A cysteine lies a few residues from the start of this target's chain, in a strand, just after a pair of isoleucines. It marks the site our nanobody faces on a Rieske 2Fe-2S domain-containing protein from Gammaproteobacteria.

The target: MTIICSIADLSEGQPKIIEVAGMGSLIVLLKRGQTQVFKNRCPHANARLNADSDNILAYDEYHIYCQLHGAQFDPYTGQCVLGPCRGQGLTRLSSAVEKGLVVLKDFDQPDIV

The starting nanobody: QVQLVESGGGLVQAGGSLRLSCAASGRTSSIMVNGWFRQAPGKEREFVAAILRSDGSTYYADSVKGRFTISRDNAKNTVYLQMNSLKPEDTAVYYCAAKAFTPSGGTIRVETYWGQGTQVTVSS

The two are predicted to dock like this:
Amino acid sequence: MTIICSIADLSEGQPKIIEVAGMGSLIVLLKRGQTQVFKNRCPHANARLNADSDNILAYDEYHIYCQLHGAQFDPYTGQCVLGPCRGQGLTRLSSAVEKGLVVLKDFDQPDIV
Amino acid sequence: QVQLVESGGGLVQAGGSLRLSCAASGRTSSIMVNGWFRQAPGKEREFVAAILRSDGSTYYADSVKGRFTISRDNAKNTVYLQMNSLKPEDTAVYYCAAKAFTPSGGTIRVETYWGQGTQVTVSS
Repeated sequence: MTIICSIADLSEGQPKIIEVAGMGSLIVLLKRGQTQVFKNRCPHANARLNADSDNILAYDEYHIYCQLHGAQFDPYTGQCVLGPCRGQGLTRLSSAVEKGLVVLKDFDQPDIV
Repeated sequence: QVQLVESGGGLVQAGGSLRLSCAASGRTSSIMVNGWFRQAPGKEREFVAAILRSDGSTYYADSVKGRFTISRDNAKNTVYLQMNSLKPEDTAVYYCAAKAFTPSGGTIRVETYWGQGTQVTVSS
């Protein structure tokens, strides 16, 4: 398990950018007690979604928004629902909340580095 | 922003014990996880033990379970590794590590800080 942030650093429905040394940039979203984690890489532009600012919430206060070309993504699946993404989406990582920390699953041991 | 200094390494006979200390300074309130790693010559650095700040939960590599104990004294900003029943295979440079969460603008940076390492040598 890789620890990437504290749940106390998150606000309901507000995507948060987490820069993890050695792993790059991630998007973390808390909704209804569940976390979703995506790589912060727009499939159209192959770049971070936060080009101008760290606010990547669309105006509808629901979709994740790419500031480069206006693509919007489903907050649960990462699927592109609007813009030049043609059947693509954000890469979703398996996550959980353990002891107040957001962790990436797929490892048997904590990865402190 | 965080500095870690290990101490307590040395030469010990097989079956013996050592206690390593890791003193933290700087922005210690940002530390959320402390840990110990080790690196033997010609091998990759490997995980030994970790302790969470949030509730004191501990994690160990299988090779050290039942022999090593990690602990933390929050008042002293110091993490310990009690190593019992030492084997020649435990010979390595032991590194203290800390994972810290630092807000920066609208993002959070997750960084790992390392100590300089302390040599542990277990003779047969």

Every structure here is computed, as is every verdict on whether binding rises, falls or holds; nothing is measured. Numbering runs sequentially along each chain, with no antibody scheme. At the outset, the binder's CDR3 pairs its backbone with the target strand around Ile17 and Glu19, CDR2 meets the target's Lys99, and CDR1 and the framework cover the target's Ile112. Each step mutates the working design, our best binder so far.

How would you characterise the impact of A100G+G106N+T112V on the bound state? In CDR3, Ala100 has no steady contact, Gly106 hydrogen-bonds through its backbone to the target's Asp54, and Thr112 bonds to target Ile112 and touches Val113. The bound state is predicted to be stabilised, so we keep all three. Asn106 now engages the target's Pro15, Lys16, Ile17 and Asp54, while Gly100 and Val112 touch little or nothing. The new amide may explain the gain, though this step cannot apportion credit.

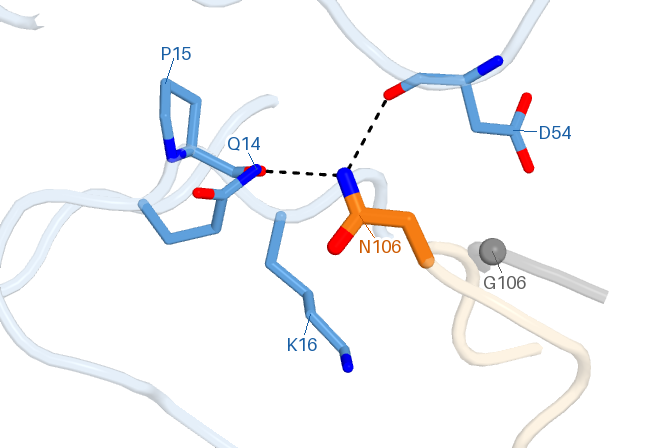
G106N beside target Gln14, Pro15, Lys16 and Asp54, with the old side chain gray, the new one orange and the target blue. The close-ups each come from a single predicted structure, whose polar contacts are dashed; some don't hold up in repeat predictions, and the text doesn't count them.

Up, down or flat: how does M32L+N106T affect binding? Met32, in CDR1, has no steady partner, and Asn106 holds the contacts just described. Sharply down, by prediction. No reliable pose emerges, so we have no contacts to read and cannot divide the blame.

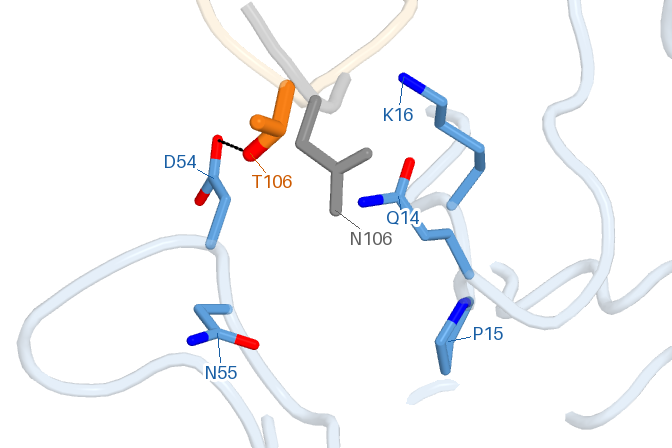
N106T with target Gln14, Pro15, Lys16 and Asp54.

Does N34T+P103I make this binder stickier? Asn34, in CDR1, grazes the target's Val113, and Pro103, in CDR3, has no lasting contact. Yes, it is predicted to be stickier, and both mutations go forward. Thr34 makes no steady contact, but Ile103 rests against Asp9 in the target's helix, and the binder's Asn106 reaches target Gln14. Isoleucine may supply reach that proline lacks.

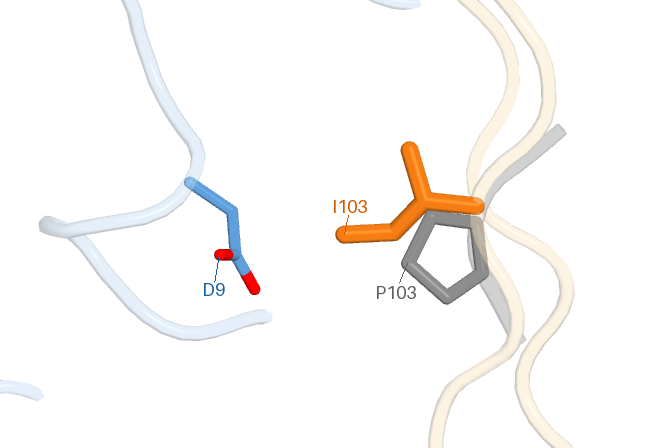
P103I with target Asp9.

What does S57G+K99R do to the bound state? Ser57, in CDR2, leans on the target's Lys99. The binder's own Lys99, in CDR3, bonds to the backbone of target Ile3 and lies against Ile3 and Val113. The modelled complex is destabilised. Arginine keeps the lysine's contacts, but Gly57 nearly loses its partner, and the binder's Phe101 leaves the target's first strand. Either mutation could be responsible.

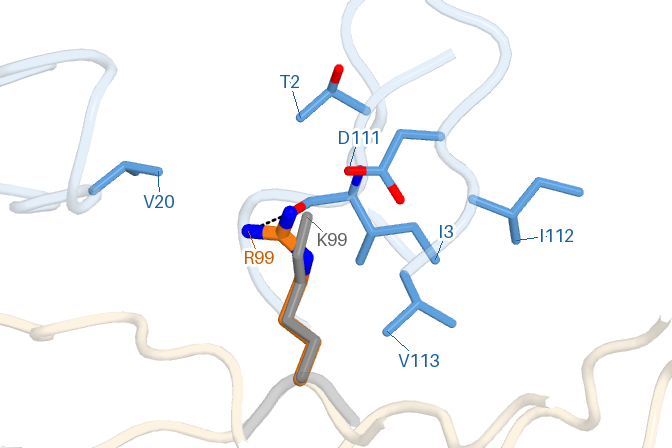
K99R with target Thr2, Ile3, Ile112 and Val113.

Is binding up, down or flat with I103P, which restores proline where Ile103 meets the target's Asp9? Predicted binding is far down. Pro103 finds no steady partner, and the binder's Asn106 loses target Gln14 and its hydrogen bond to Lys16. This isolates the isoleucine's value, which probably lies in both covering Asp9 and letting the loop settle.

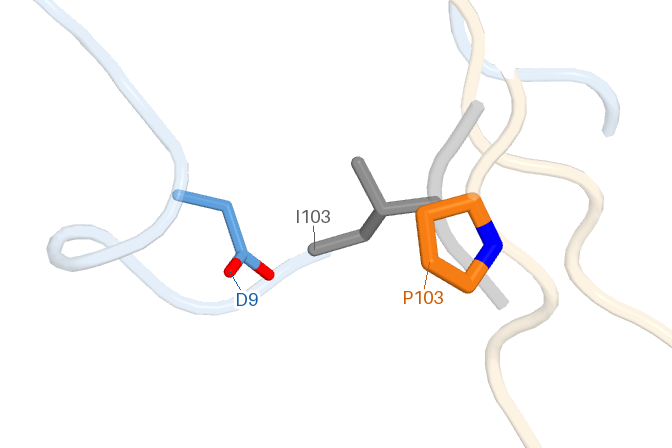
I103P with target Asp9.

Is the binder stickier with T107H? Thr107, in CDR3, touches the target's Ile17 and hydrogen-bonds to Asp54. No, it is expected to be less sticky. Histidine bonds to both Glu19 and Asp54 on the target, yet neighbouring Asn106 loses its backbone bond to Asp54. A larger residue here may gain contacts at its neighbour's expense.

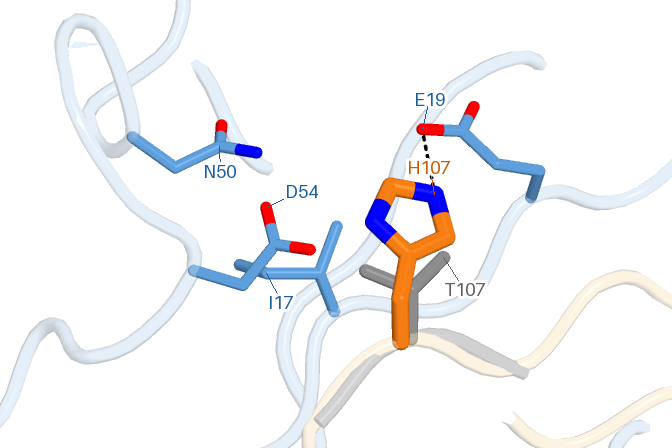
T107H with target Ile17, Glu19, Asn50 and Asp54.

How does the bound state respond to F101T? Phe101, in CDR3, lies across the target's Ile4, Cys5 and Ser6. It is computed to be stabilised, and Thr101 joins the working design. The threonine hydrogen-bonds to target Asp9, while the binder's Met32 gains contact with Ile3 and Cys5. A small hydroxyl side chain seems to suit the carboxylate and leave room for methionine.

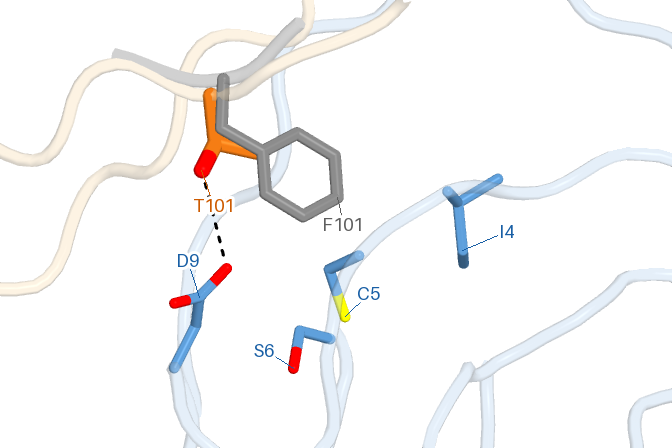
F101T with target Ile4, Cys5, Ser6 and Asp9.

Which way does V110E move binding: up, down or neither? Val110, in CDR3, sits against the target's Ile4 and Val20 and pairs backbones with Glu19. The prediction is steeply down, with no dependable pose. Presumably a carboxylate is costly to bury among hydrophobic side chains, especially near another acid.

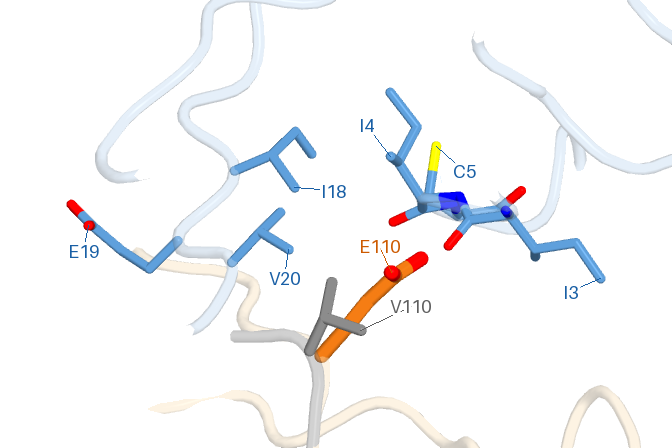
V110E laid onto the earlier design's pose, with target Ile4, Ile18, Glu19 and Val20.

Would S57W make the binder stickier? Ser57 now both touches and hydrogen-bonds to the target's Lys99. No, it is predicted to be about equally sticky, so serine stays. Tryptophan still lies against that lysine, but the bonds to it from binder positions 57 and 59 disappear. Ring contact perhaps offsets the loss.

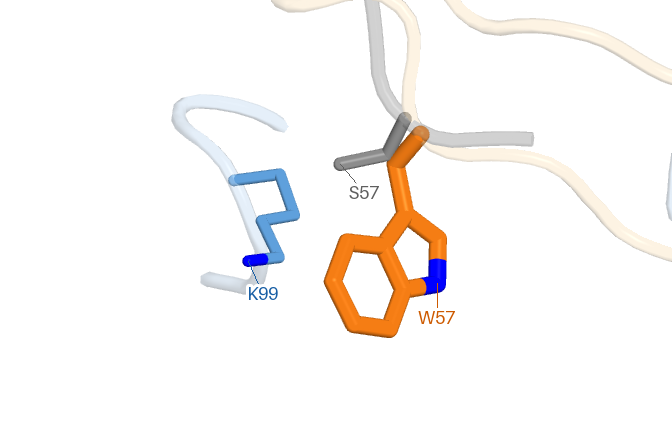
S57W with target Lys99.

What is the impact of N106T alone on the bound state? Asn106 touches the target's Gln14, Lys16 and Asp54, hydrogen-bonds to Lys16, and uses its backbone to bond with Ile17 and Asp54. The complex is destabilised in the model. Threonine manages only a bond to Asp54, and is probably too short to span what the amide spans.

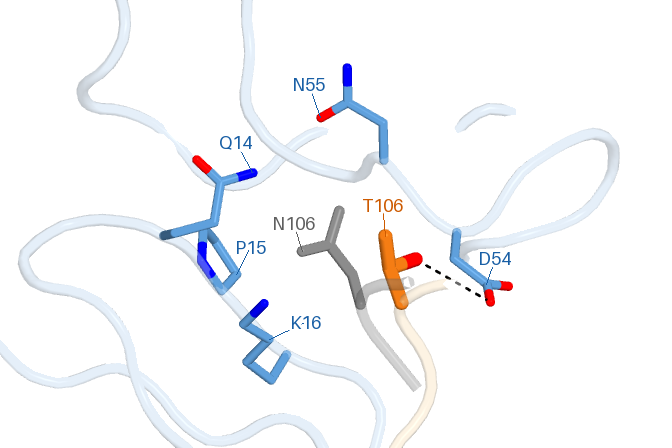
N106T with target Gln14, Pro15, Lys16 and Asp54.

Up, down or flat for I108W? Ile108, in CDR3, nestles among the target's Asp9, Lys16 and Ile18, pairing backbones with Ile17 and Glu19. Computed binding goes a long way down. Tryptophan keeps all this and adds target Cys5 and Leu10, but the binder's Thr101 loses its bond to Asp9. The ring likely crowds a space that isoleucine already fills.

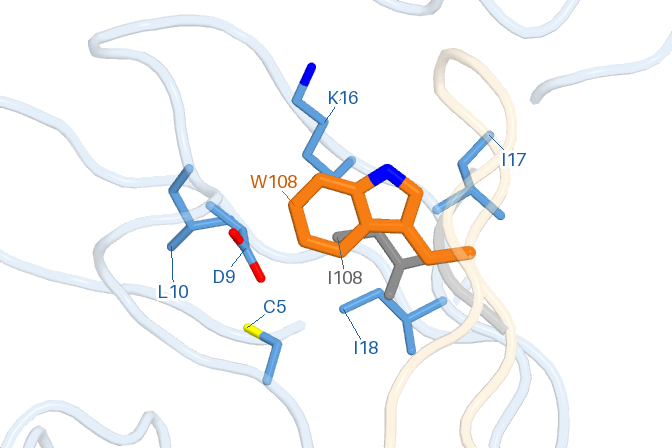
I108W with target Cys5, Asp9, Leu10, Lys16 and Ile18.

Does Y59G+T107R give a stickier binder? Tyr59, in CDR2, hydrogen-bonds to the target's Lys99, and Thr107 by now only brushes Ile17, Glu19 and Asp54. No, the model makes it less sticky. Arg107 forms salt bridges with target Glu19 and Asp54 but approaches the like-charged Arg48, and the binder's Asn106 again loses its backbone bond to Asp54. Gly59 gives up the tyrosine's bond, so both mutations carry plausible costs.

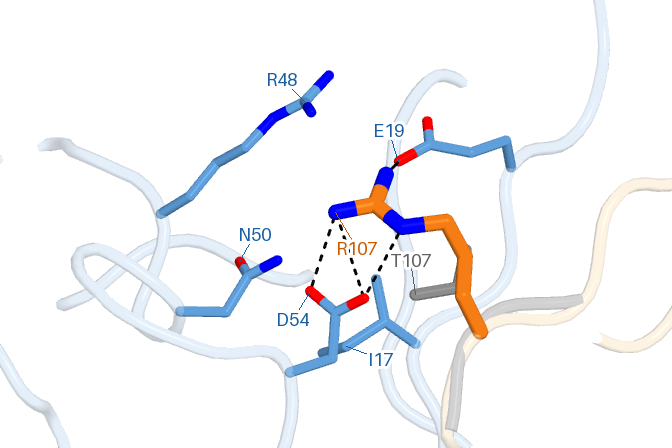
T107R with target Glu19, Arg48, Asn50 and Asp54.

How does the bound state fare under N106S, replacing the asparagine that links the target's Gln14, Lys16, Ile17 and Asp54? It is predicted to be destabilised. Serine only skims the last three, and the binder's Thr101 and Ile108 each lose a contact too. As with threonine, a short hydroxyl appears unable to replace the amide.

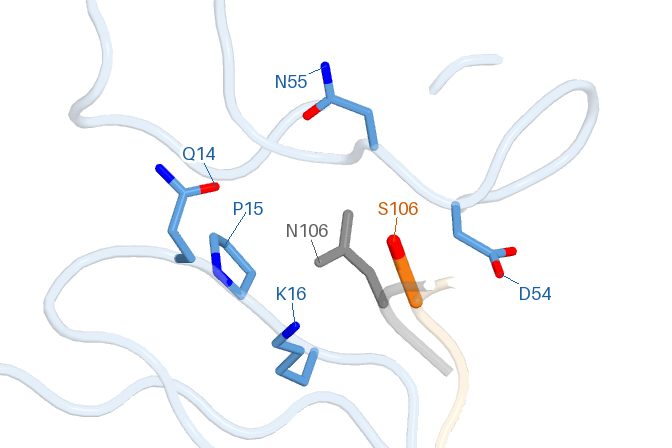
N106S with target Gln14, Pro15, Lys16 and Asp54.

Does binding go up, go down or stay flat with M32W+T101Y+I108W? Met32 now covers the target's Ile3, Cys5, Ser6 and Leu101, Thr101 bonds to Asp9, and Ile108 sits among Asp9, Lys16 and Ile18. Heavily down, as modelled. Trp32 gains a bond to target Asp9, but Tyr101 hardly reaches it, and Trp108 loses Ile18 and the pairing with Ile17. Three rings may overfill the region, though I108W alone already fares badly.

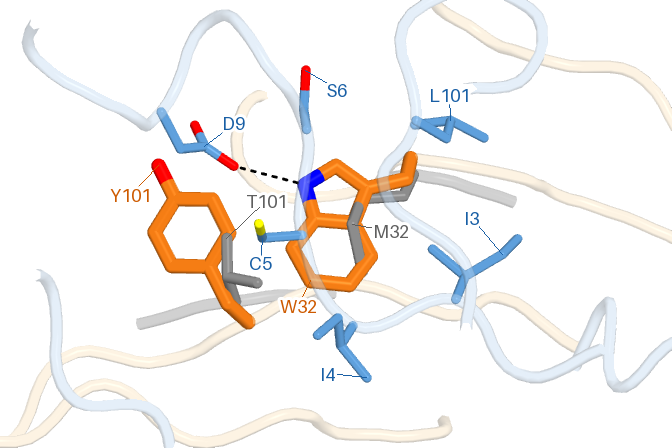
M32W and T101Y with target Ile3, Cys5, Ser6, Asp9 and Leu101.

Should A97T+T101F make the binder stickier? Ala97, at the base of CDR3, scarcely meets the target's Ile112, and Thr101 bonds to Asp9. No, we get a prediction of much less sticky. Thr97 touches target Val113 and Phe101 returns to Ile4 and Cys5, but the Asp9 bond goes, and the binder's Ile108 loses Asp9 and Lys16. That fits the earlier preference for threonine at 101, although Thr97 may share the blame.

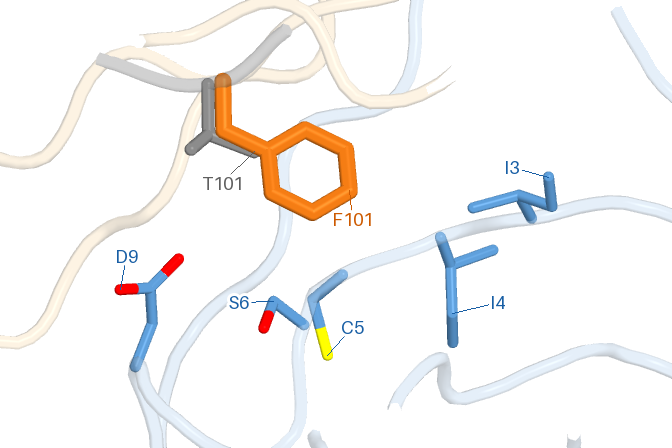
T101F with target Ile4, Cys5, Ser6 and Asp9.

What becomes of the bound state with T101A+N106R+V110D? Thr101 holds the target's Asp9, Asn106 spans Gln14, Lys16 and Asp54, and Val110 covers Ile4 and Val20. It is computed to be severely destabilised, and no credible pose is found. Losing a hydroxyl, putting arginine beside a lysine and burying an acid could each contribute.

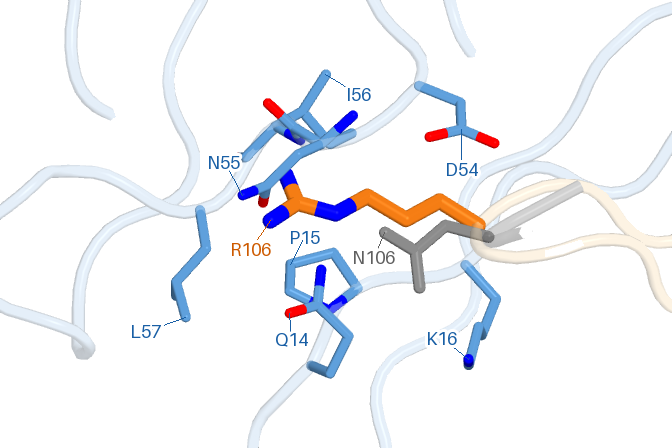
N106R laid onto the earlier design's pose, with target Gln14, Lys16 and Asp54.

Up, down or flat when S57R replaces the serine bonded to the target's Lys99? Down, in the prediction. Arginine makes only glancing contact with target Glu98 and Lys99, and the binder's Leu52 and Tyr59 both lose that lysine. Since bulky tryptophan is tolerated here, like charge is a likelier cause than size.

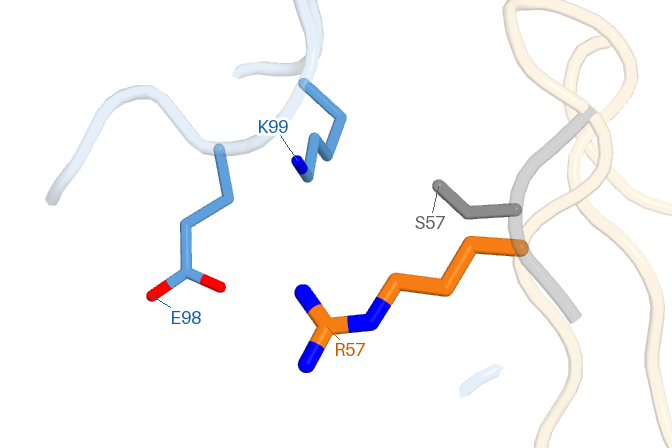
S57R with target Glu98 and Lys99.

Is Y59L+V110D a stickier variant? Tyr59 bonds to the target's Lys99, while Val110 contacts Ile4 and Val20 and pairs with Glu19. No, it is expected to be far less sticky. Leu59 touches target Ile112 instead. Asp110 keeps Glu19 and Val20 and bonds to the backbone of Ala21, but loses Ile4. Every acid tried at 110 accompanies a large predicted loss, which suggests a need for hydrophobicity, though the missing tyrosine may also matter.

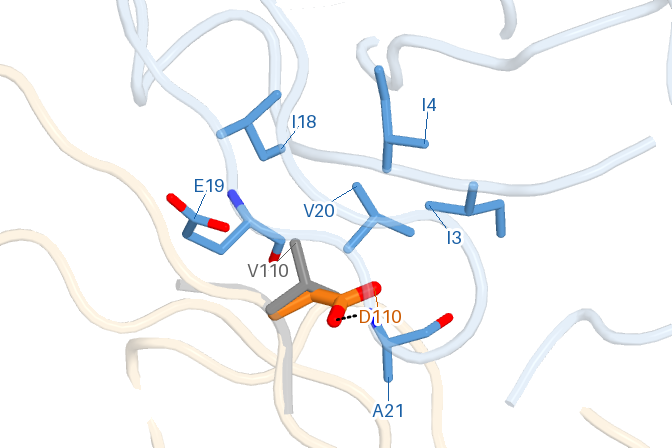
V110D with target Ile4, Glu19, Val20 and Ala21.

How would you describe the bound state after V33T+S54Y+T107F? Val33, in CDR1, touches the target's Ile3 and Ile112, Ser54, in CDR2, bonds to the backbone of target Lys99, and Thr107 brushes Ile17, Glu19 and Asp54. It is predicted to be greatly destabilised, without a trustworthy pose. Added polarity at 33 or bulk at 54 or 107 could be at fault, but we have no contacts to decide.

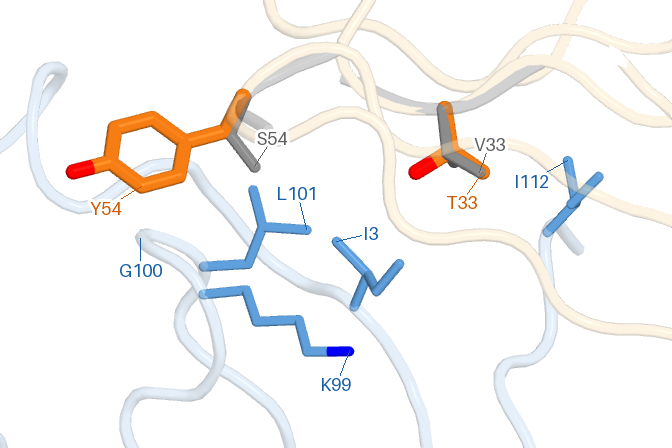
S54Y and V33T laid onto the earlier design's pose, with target Ile3, Lys99, Leu101 and Ile112.

The best design overall is therefore the one reached with F101T, carrying N34T+A100G+F101T+P103I+G106N+T112V. It has a confidently modelled interface and is predicted to bind far better than the start.

Its sequence: QVQLVESGGGLVQAGGSLRLSCAASGRTSSIMVTGWFRQAPGKEREFVAAILRSDGSTYYADSVKGRFTISRDNAKNTVYLQMNSLKPEDTAVYYCAAKGTTISGNTIRVEVYWGQGTQVTVSS

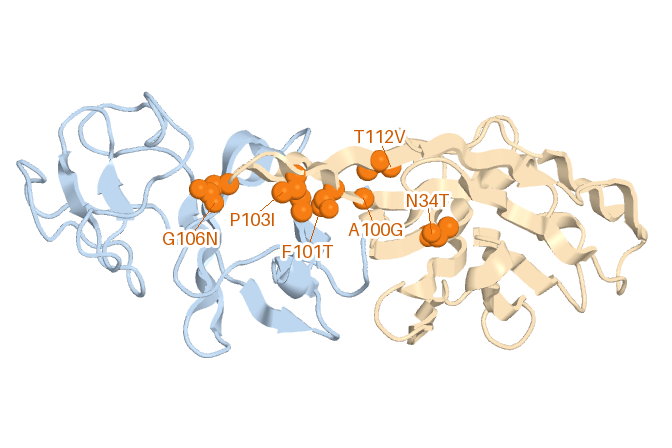
The final complex, with the target pale blue, the binder pale orange and side chains that differ from the start as orange spheres.

So what does this target want? The predictions favor a CDR3 that pairs backbones with the target's Ile17 and Glu19, with modest hydrophobic side chains alongside: Ile108 against target Ile18, and Val110 against Ile4 and Val20. They favor the small hydroxyl of Thr101 and the aliphatic Ile103 at the target's Asp9, and the amide of Asn106 among Gln14, Lys16 and Asp54. With less direct evidence, they support keeping hydrophobic Met32 and Val33 and the binder's Lys99 on target Ile3, and uncharged hydrogen-bonding CDR2 residues around the target's Lys99.

They disfavor acids at binder position 110, rings at 101 and 108, proline at 103, short hydroxyls at 106, bulk at 107 and positive charge at 57. Extra contacts at one position often come with losses nearby, and the predictions favor side chains that leave their neighbours' contacts intact.